# An antibody Fv on the helices of a kinesin light chain

The surface this antibody covers is helical, with basic, acidic and aromatic side chains close together. It belongs to a kinesin light chain from Petrosaviidae, possibly just one domain of it, which from here on is simply the target. All the structures and binding outcomes below are computed predictions, with no experiments behind them.

Target sequence: MSKDPKDQSVLMLHLAVTLYHLRQDEEAEKLALEVVQVREESFGKKSLPVGEALDCLVSIQTRLEREDSGILANLKRILSIQEELGCRNEEILTTLKKLLFYVNKMGLKDEKPALQRRLHYLKTRLKQRIPV

Starting Fv: VH: QVQLQQSDAELVKPGASVKISCKASGYTSTNNDIHWAKQKPEQGLEWIGYIDLDSGDTKYNEKFKGKATLTADKSSSTAYMQLNSLTSEDSAVYFCKRFEDDHWGQGTTLTVSS VL: DIQMTQSPASLSVSVGETVTITCRASENIFNQVAWYQQKQGKSPQLLVYAARYLIDGVPSRFSGSGSGTQYSLKINSLQSEDFGSYYCQHEYKYPYTFGGGTRLEIK

The predicted pose of the binder on its target:
Amino acid sequence: MSKDPKDQSVLMLHLAVTLYHLRQDEEAEKLALEVVQVREESFGKKSLPVGEALDCLVSIQTRLEREDSGILANLKRILSIQEELGCRNEEILTTLKKLLFYVNKMGLKDEKPALQRRLHYLKTRLKQRIPV
Amino acid sequence: QVQLQQSDAELVKPGASVKISCKASGYTSTNNDIHWAKQKPEQGLEWIGYIDLDSGDTKYNEKFKGKATLTADKSSSTAYMQLNSLTSEDSAVYFCKRFEDDHWGQGTTLTVSS
Amino acid sequence: DIQMTQSPASLSVSVGETVTITCRASENIFNQVAWYQQKQGKSPQLLVYAARYLIDGVPSRFSGSGSGTQYSLKINSLQSEDFGSYYCQHEYKYPYTFGGGTRLEIK
Repeated sequence: MSKDPKDQSVLMLHLAVTLYHLRQDEEAEKLALEVVQVREESFGKKSLPVGEALDCLVSIQTRLEREDSGILANLKRILSIQEELGCRNEEILTTLKKLLFYVNKMGLKDEKPALQRRLHYLKTRLKQRIPV
Repeated sequence: QVQLQQSDAELVKPGASVKISCKASGYTSTNNDIHWAKQKPEQGLEWIGYIDLDSGDTKYNEKFKGKATLTADKSSSTAYMQLNSLTSEDSAVYFCKRFEDDHWGQGTTLTVSS
Repeated sequence: DIQMTQSPASLSVSVGETVTITCRASENIFNQVAWYQQKQGKSPQLLVYAARYLIDGVPSRFSGSGSGTQYSLKINSLQSEDFGSYYCQHEYKYPYTFGGGTRLEIK
């Protein structure tokens, strides 16, 4: 009885990842969008399962060269989830680097300094976690 | 090590102008935005604006447009703030800081009196 | 412009007490809040960035929290060296406005 939307969304995400690796990106995007919606309804919009699905969607949309503004919005959602739920600093760093890339690409000068400041402090904390 | 050294305290008459300096020294970061803030005696902080020390790009709080002018001398790594048409309302301590890593200058006290 | 409403404006408390200072933003600032401590006659010093992350060297009795429009700085087990003024500042979009400040006095 695997009719639970939560369990079904796991299988759907695996399929989206598989389609992405098979270079069937349009089909992967459609499925990843559905996974995001199902997980929002099942786990809440600010949940780790939603963040995982959004990260997959961002990878697909980046390769499809979707609108930069849409990808940026999804990255901001991922960051918000990671910070609210206390994800590891390495994961947050990865998201911040992706955000900075798109902010630079889009010429959003007013958003860049705050991201650089966050990145500066996060890099410092990560170096302290792995002393030589 | 980054250090920000501000110019000495100023005592000036109403209607005059003053130019406060903020010299950055030490290791250069990827972002050299110098922010300026005003603090009147026993009052809070007000954000004035910033200047990018490398490009000269500026942004101002609308409240301070016409009052403050931010400039930079890249060769000396110095930011300047000129304050015009001074009144007693301009008496305050003025701070500069490098935004990215939060290094502050020591503050410059401006006293405007007749 | 984004307004930052900070409260209380002043507070007189004893060593060992717990203090909470709040800032309300007039719109969502997406956790882009910094908290500063300023000792009498000194420049401000950053305590917390991005609403909740302590700067290295800041005692663990300090903590930042909040999201959306509501943010707080909490000081557990207040020490005598904690007196001074505290300010929030948003870093979401220009102008980067400060809260009105909180003067913390030790009884």

Numbering runs sequentially along each chain, and heavy-chain and light-chain always refer to the antibody. At the start, target Arg117 forms salt bridges with heavy-chain Asp102 and light-chain Glu91, while target Asp110 and Tyr121 make contacts on either side. Each substitution is made on the working design, the best so far, and compared with it.

## The heavy-chain loops

Might the heavy-chain N31G variant be expected to bind the target more poorly?

Prediction: Yes, poorer binding is expected. Asn31 in CDR-H1 hydrogen-bonds to target Gln116. Glycine has no side chain to do that and may loosen the loop, though the variant cannot be placed reliably on the target. Asn31 stays.

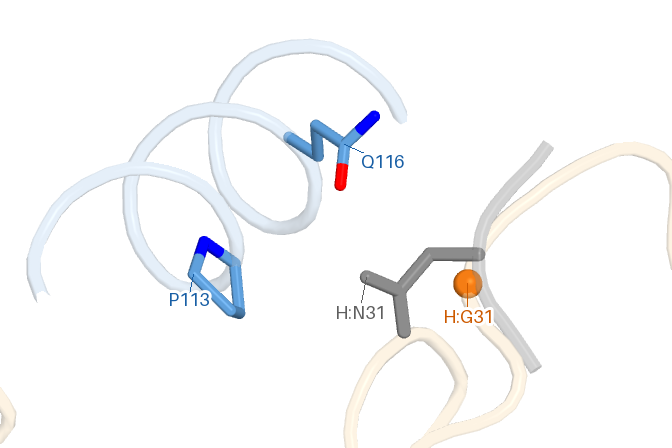
Heavy-chain N31G beside target Pro113 and Gln116, with the old side chain gray, the new one orange and target residues blue. Only one of the repeated predictions is pictured each time, with dashes for its possible hydrogen bonds; the text counts only contacts that most of the models share.

Is heavy-chain F99E likely to make the binder stickier?

Prediction: No, likely less sticky. Phe99 in CDR-H3 lies against target Pro113, Ala114 and Arg117, and its backbone hydrogen-bonds to Arg117. Glutamate might seem a natural partner for arginine, but it yields no trustworthy complex. This spot probably needs a nonpolar surface, so Phe99 remains.

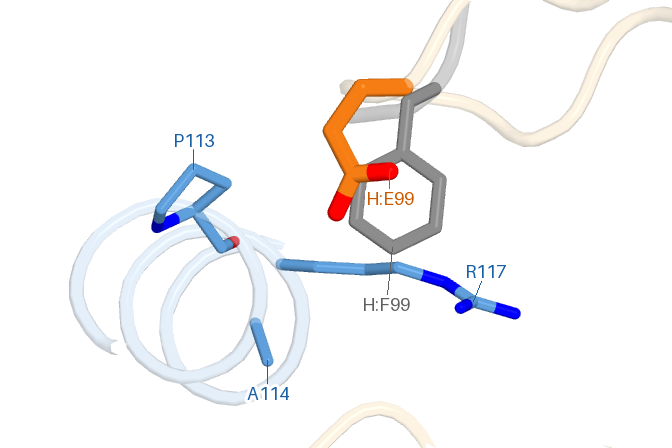
Heavy-chain F99E with target Pro113, Ala114 and Arg117.

Claim: the heavy-chain N31A variant and the working design bind about equally. True or false?

Prediction: False; the variant should bind worse and is dropped. Its placement is uncertain, but alanine fails despite being less flexible than glycine. That points to the missing amide, which reaches target Gln116, more than to loop flexibility.

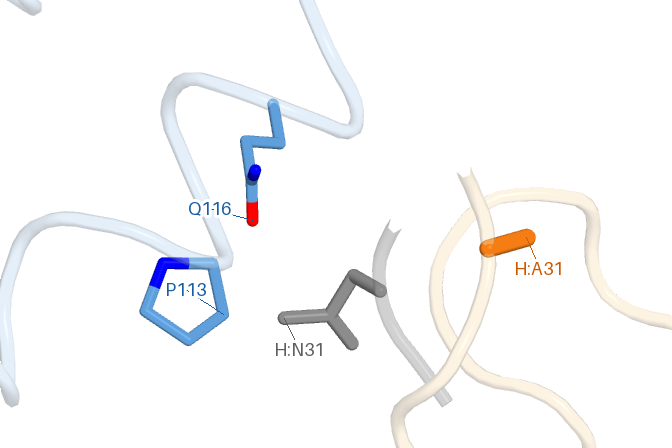
Heavy-chain N31A near target Pro113 and Gln116.

Might heavy-chain D102E be expected to weaken binding?

Prediction: No; binding should be similar. Glutamate keeps the charge that CDR-H3 Asp102 offers target Arg117, on a longer arm. The modelled complex is too uncertain to show whether the salt bridge survives, and Asp102 is retained.

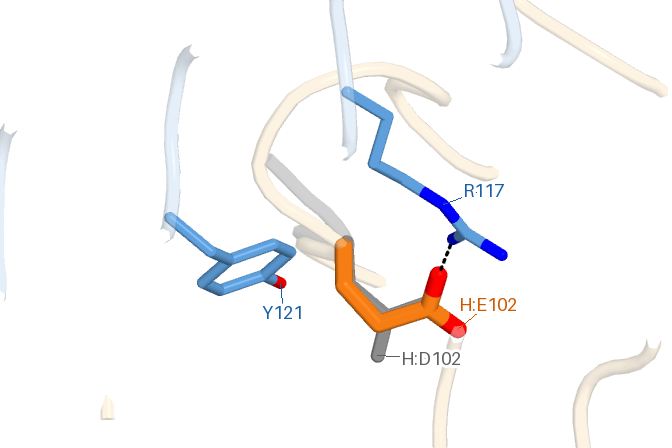
Heavy-chain D102E alongside target Arg117 and Tyr121.

## The light-chain CDR-L3 and CDR-L2 loops

Is light-chain Y96G likely to give the binder a firmer hold?

Prediction: No, likely a weaker one. Tyr96 in CDR-L3 only grazes target Asp110 and Ala114, so its contacts hardly explain the loss, and the variant has no dependable fit. The ring may support the loop or the junction between the antibody chains. It stays.

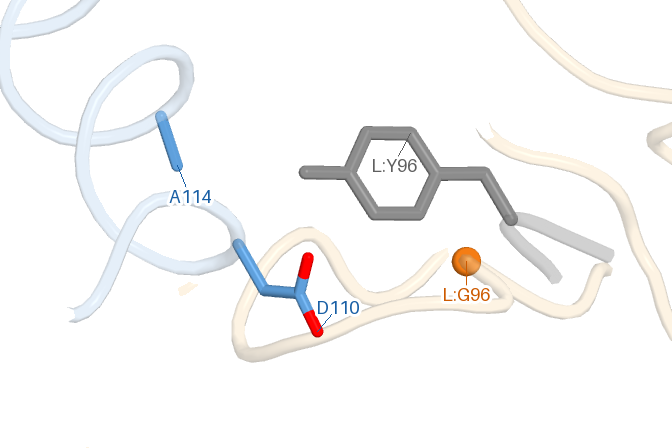
Light-chain Y96G near target Asp110 and Ala114.

Claim: light-chain Y94L leaves binding about where it is. True or false?

Prediction: True, the two should bind about equally. Leucine rests against target Asp110 as the CDR-L3 tyrosine does, suggesting that bulk is enough here. Elsewhere, light-chain Leu46 meets target Arg117, Ala50 meets target Arg118, and Tyr96 hydrogen-bonds to the target's Asp110 backbone. These bring no clear gain, and the working design keeps Tyr94.

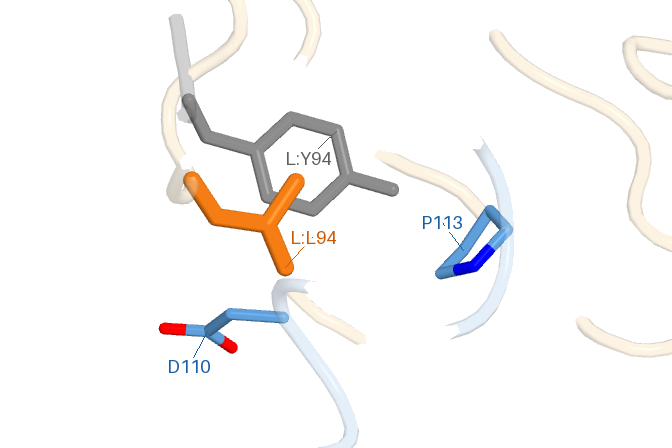
Light-chain Y94L with target Asp110 and Pro113.

Might the light-chain I55S variant be expected to bind more poorly?

Prediction: No; binding should be similar. Ile55 in CDR-L2 leans on target Tyr121, whereas the small, polar serine makes no lasting contact. Light-chain Tyr36 also loses its hydrogen bond to target Arg117. Perhaps in compensation, heavy-chain Asp102 hydrogen-bonds to Tyr121 and light-chain Glu91 packs against Arg117. Serine is not adopted.

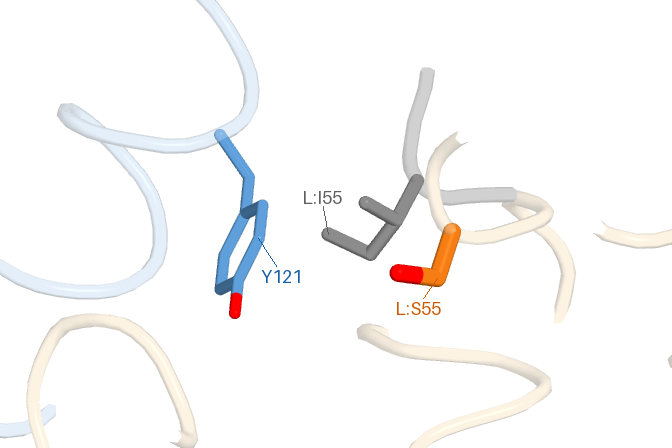
Light-chain I55S beside target Tyr121.

Is light-chain Y96I likely to make the binder stickier?

Prediction: No, likely less sticky, and again without a credible complex. Isoleucine offers hydrophobic bulk near target Asp110 and Ala114 but, like glycine, falls short. Tyrosine's flat ring or its hydroxyl may be what matters, and Tyr96 remains.

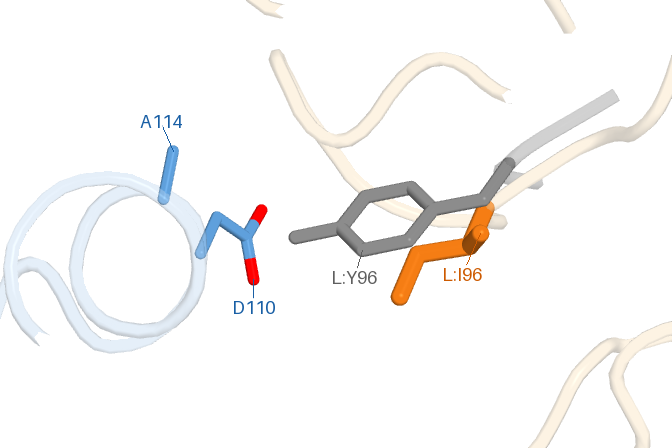
Light-chain Y96I near target Asp110 and Ala114.

## CDR-L1 and the surrounding contacts

Claim: the light-chain N31A variant and the working design bind about equally. True or false?

Prediction: False; the variant should bind better. This asparagine, in CDR-L1, only brushes target Glu83, and alanine only brushes target Arg118. The gains lie nearby: light-chain Ala50 settles against Arg118 and light-chain Tyr53 hydrogen-bonds to Glu83. Trimming an underused polar side chain may let CDR-L2 sit closer. This becomes the working design.

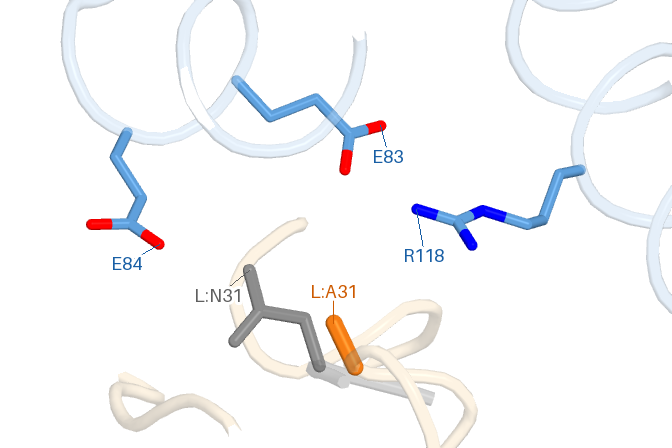
Light-chain N31A among target Glu83, Glu84 and Arg118.

Might light-chain R52P be expected to weaken binding?

Prediction: Yes, far poorer binding is expected. Arg52 in CDR-L2 makes only glancing contact with target Glu83 and Glu84, but its charge complements both. Proline removes that charge and constrains the backbone. With no reliable complex to inspect, either could be responsible. Arg52 stays.

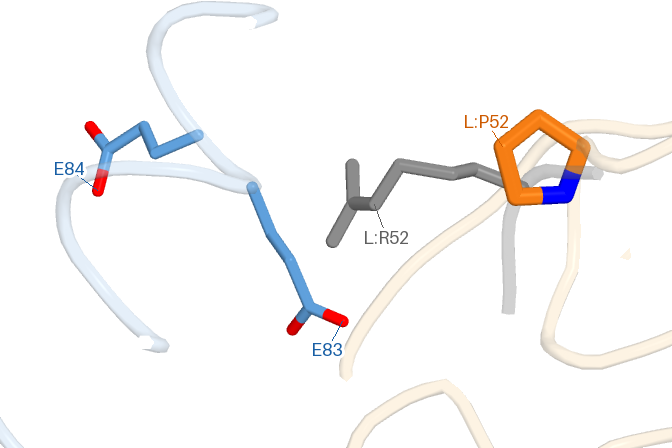
Light-chain R52P facing target Glu83 and Glu84.

Is heavy-chain N31D, back in CDR-H1, likely to tighten binding?

Prediction: No, binding is likely weaker, and the variant's position is uncertain. Aspartate has nearly asparagine's shape, but is charged and cannot donate a side-chain hydrogen bond to target Gln116. Together with glycine and alanine, this suggests a preference for the neutral amide, which is kept.

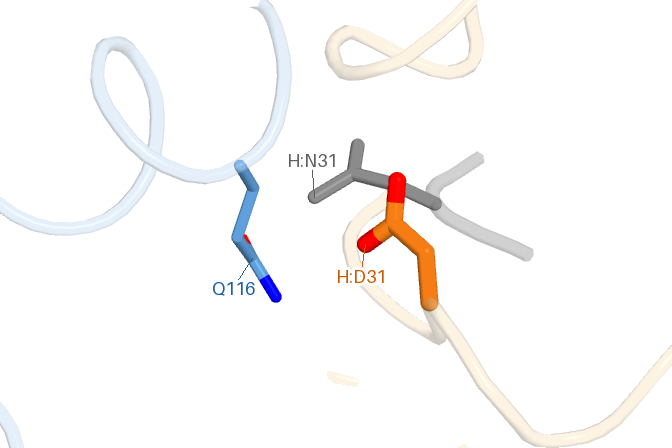
Heavy-chain N31D beside target Gln116.

Claim: the light-chain F30W variant and the working design bind about equally. True or false?

Prediction: False; the variant should bind far better. Phe30 in CDR-L1 scarcely reaches target Arg118, while tryptophan lies against target Lys76, Arg77 and Ser80. Its broad ring plausibly suits the long stems and positive tips of lysine and arginine.

Other light-chain contacts appear too. The Leu54 backbone hydrogen-bonds to target Arg125, Ser67 hydrogen-bonds to target Lys46, and Lys93 meets target Glu111. Trp30 joins Ala31 in the working design.

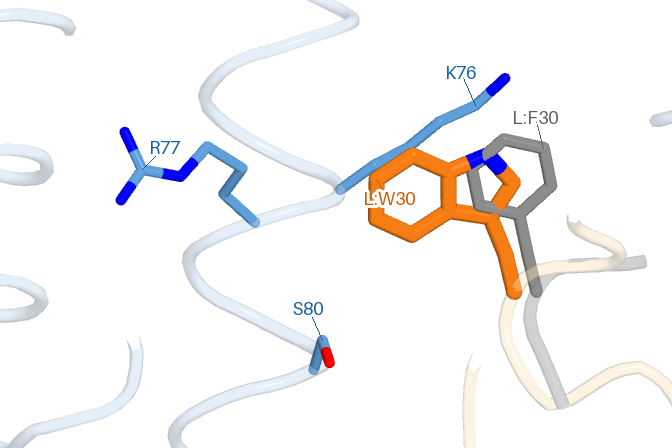
Light-chain F30W with target Lys76, Arg77 and Ser80.

Might the light-chain Y49F variant be expected to bind more poorly?

Prediction: No; it should bind far better. Framework Tyr49 rests on target Arg118 and Tyr121, and phenylalanine keeps these contacts while adding Arg117. Losing the hydroxyl may let the ring nestle closer without burying a polar group. Light-chain Gln32 now meets target Leu115, and light-chain Tyr53 meets target Tyr121 and Leu122.

Meanwhile, heavy-chain Asn31 loses its hydrogen bond to target Gln116, Glu100 its packing on target His120, and Asp101 its backbone bond to target Tyr121. The Asn31 bond is thus apparently dispensable in this setting. Phe49 is carried forward.

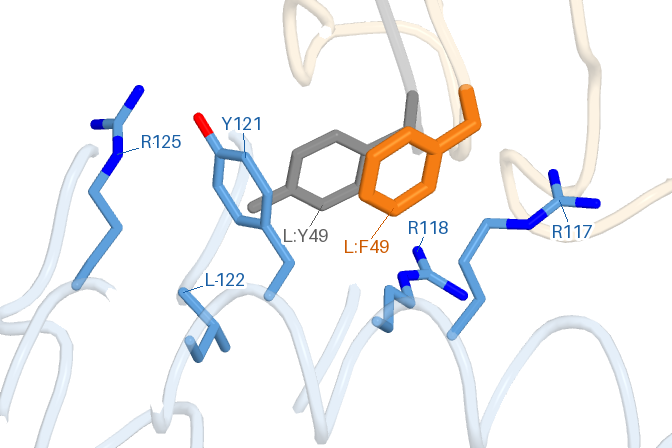
Light-chain Y49F with target Arg117, Arg118, Tyr121, Leu122 and Arg125.

Is light-chain K93Y likely to make the binder stickier?

Prediction: No, likely less sticky. Lys93 in CDR-L3 lies against target Asp110 and Glu111, whereas tyrosine retains only Asp110. A flexible, positive side chain probably suits this acidic patch better than a neutral ring, so Lys93 stays.

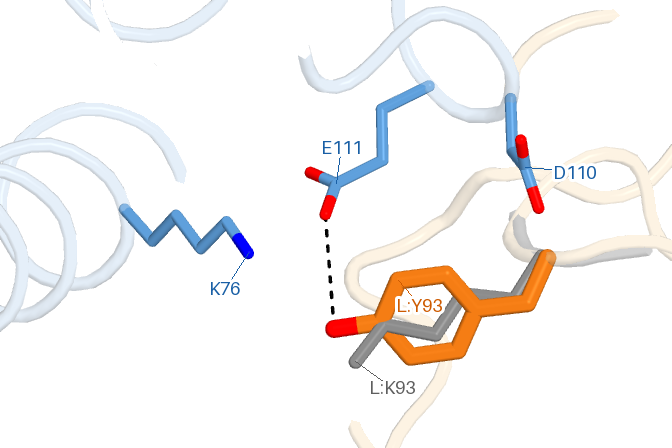
Light-chain K93Y near target Lys76, Asp110 and Glu111.

## The whole interface

The best design carries light-chain F30W/N31A/Y49F. It is predicted to bind far better than the starting Fv, with a confidently modelled interface.

Final Fv: VH: QVQLQQSDAELVKPGASVKISCKASGYTSTNNDIHWAKQKPEQGLEWIGYIDLDSGDTKYNEKFKGKATLTADKSSSTAYMQLNSLTSEDSAVYFCKRFEDDHWGQGTTLTVSS VL: DIQMTQSPASLSVSVGETVTITCRASENIWAQVAWYQQKQGKSPQLLVFAARYLIDGVPSRFSGSGSGTQYSLKINSLQSEDFGSYYCQHEYKYPYTFGGGTRLEIK

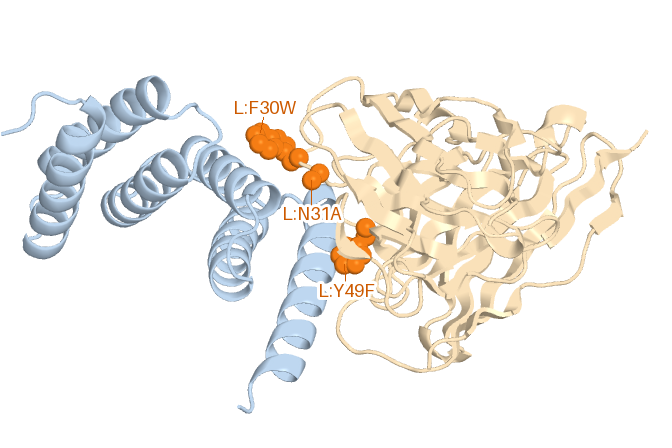
The final complex, with the target pale blue, the binder pale orange and side chains that differ from the start as orange spheres.

The predictions favor aromatic rings against this target's basic, helical surfaces. Light-chain Trp30 covers target Lys76, Arg77 and Ser80. Light-chain Phe49 and Tyr53 and heavy-chain Phe99 share the target stretch from Pro113 to Leu122, where light-chain Glu91 pairs with Arg117. Small alanine is favored at light-chain position 31.

Near the target's acidic patches, the predictions favor positive side chains: light-chain Arg52 by Glu83, and Lys93 by Asp110 and Glu111. They also favor light-chain Tyr96, which in the final model hydrogen-bonds to the target's Asp110 backbone. Light-chain positions 55 and 94 appear more forgiving.

The substitutions to avoid, on these predictions, are glutamate at heavy-chain 99, proline at light-chain 52, tyrosine at light-chain 93, and glycine or isoleucine at light-chain 96. Glycine, alanine and aspartate are also disfavored at heavy-chain 31, though all were tried while its asparagine still bonded to the target.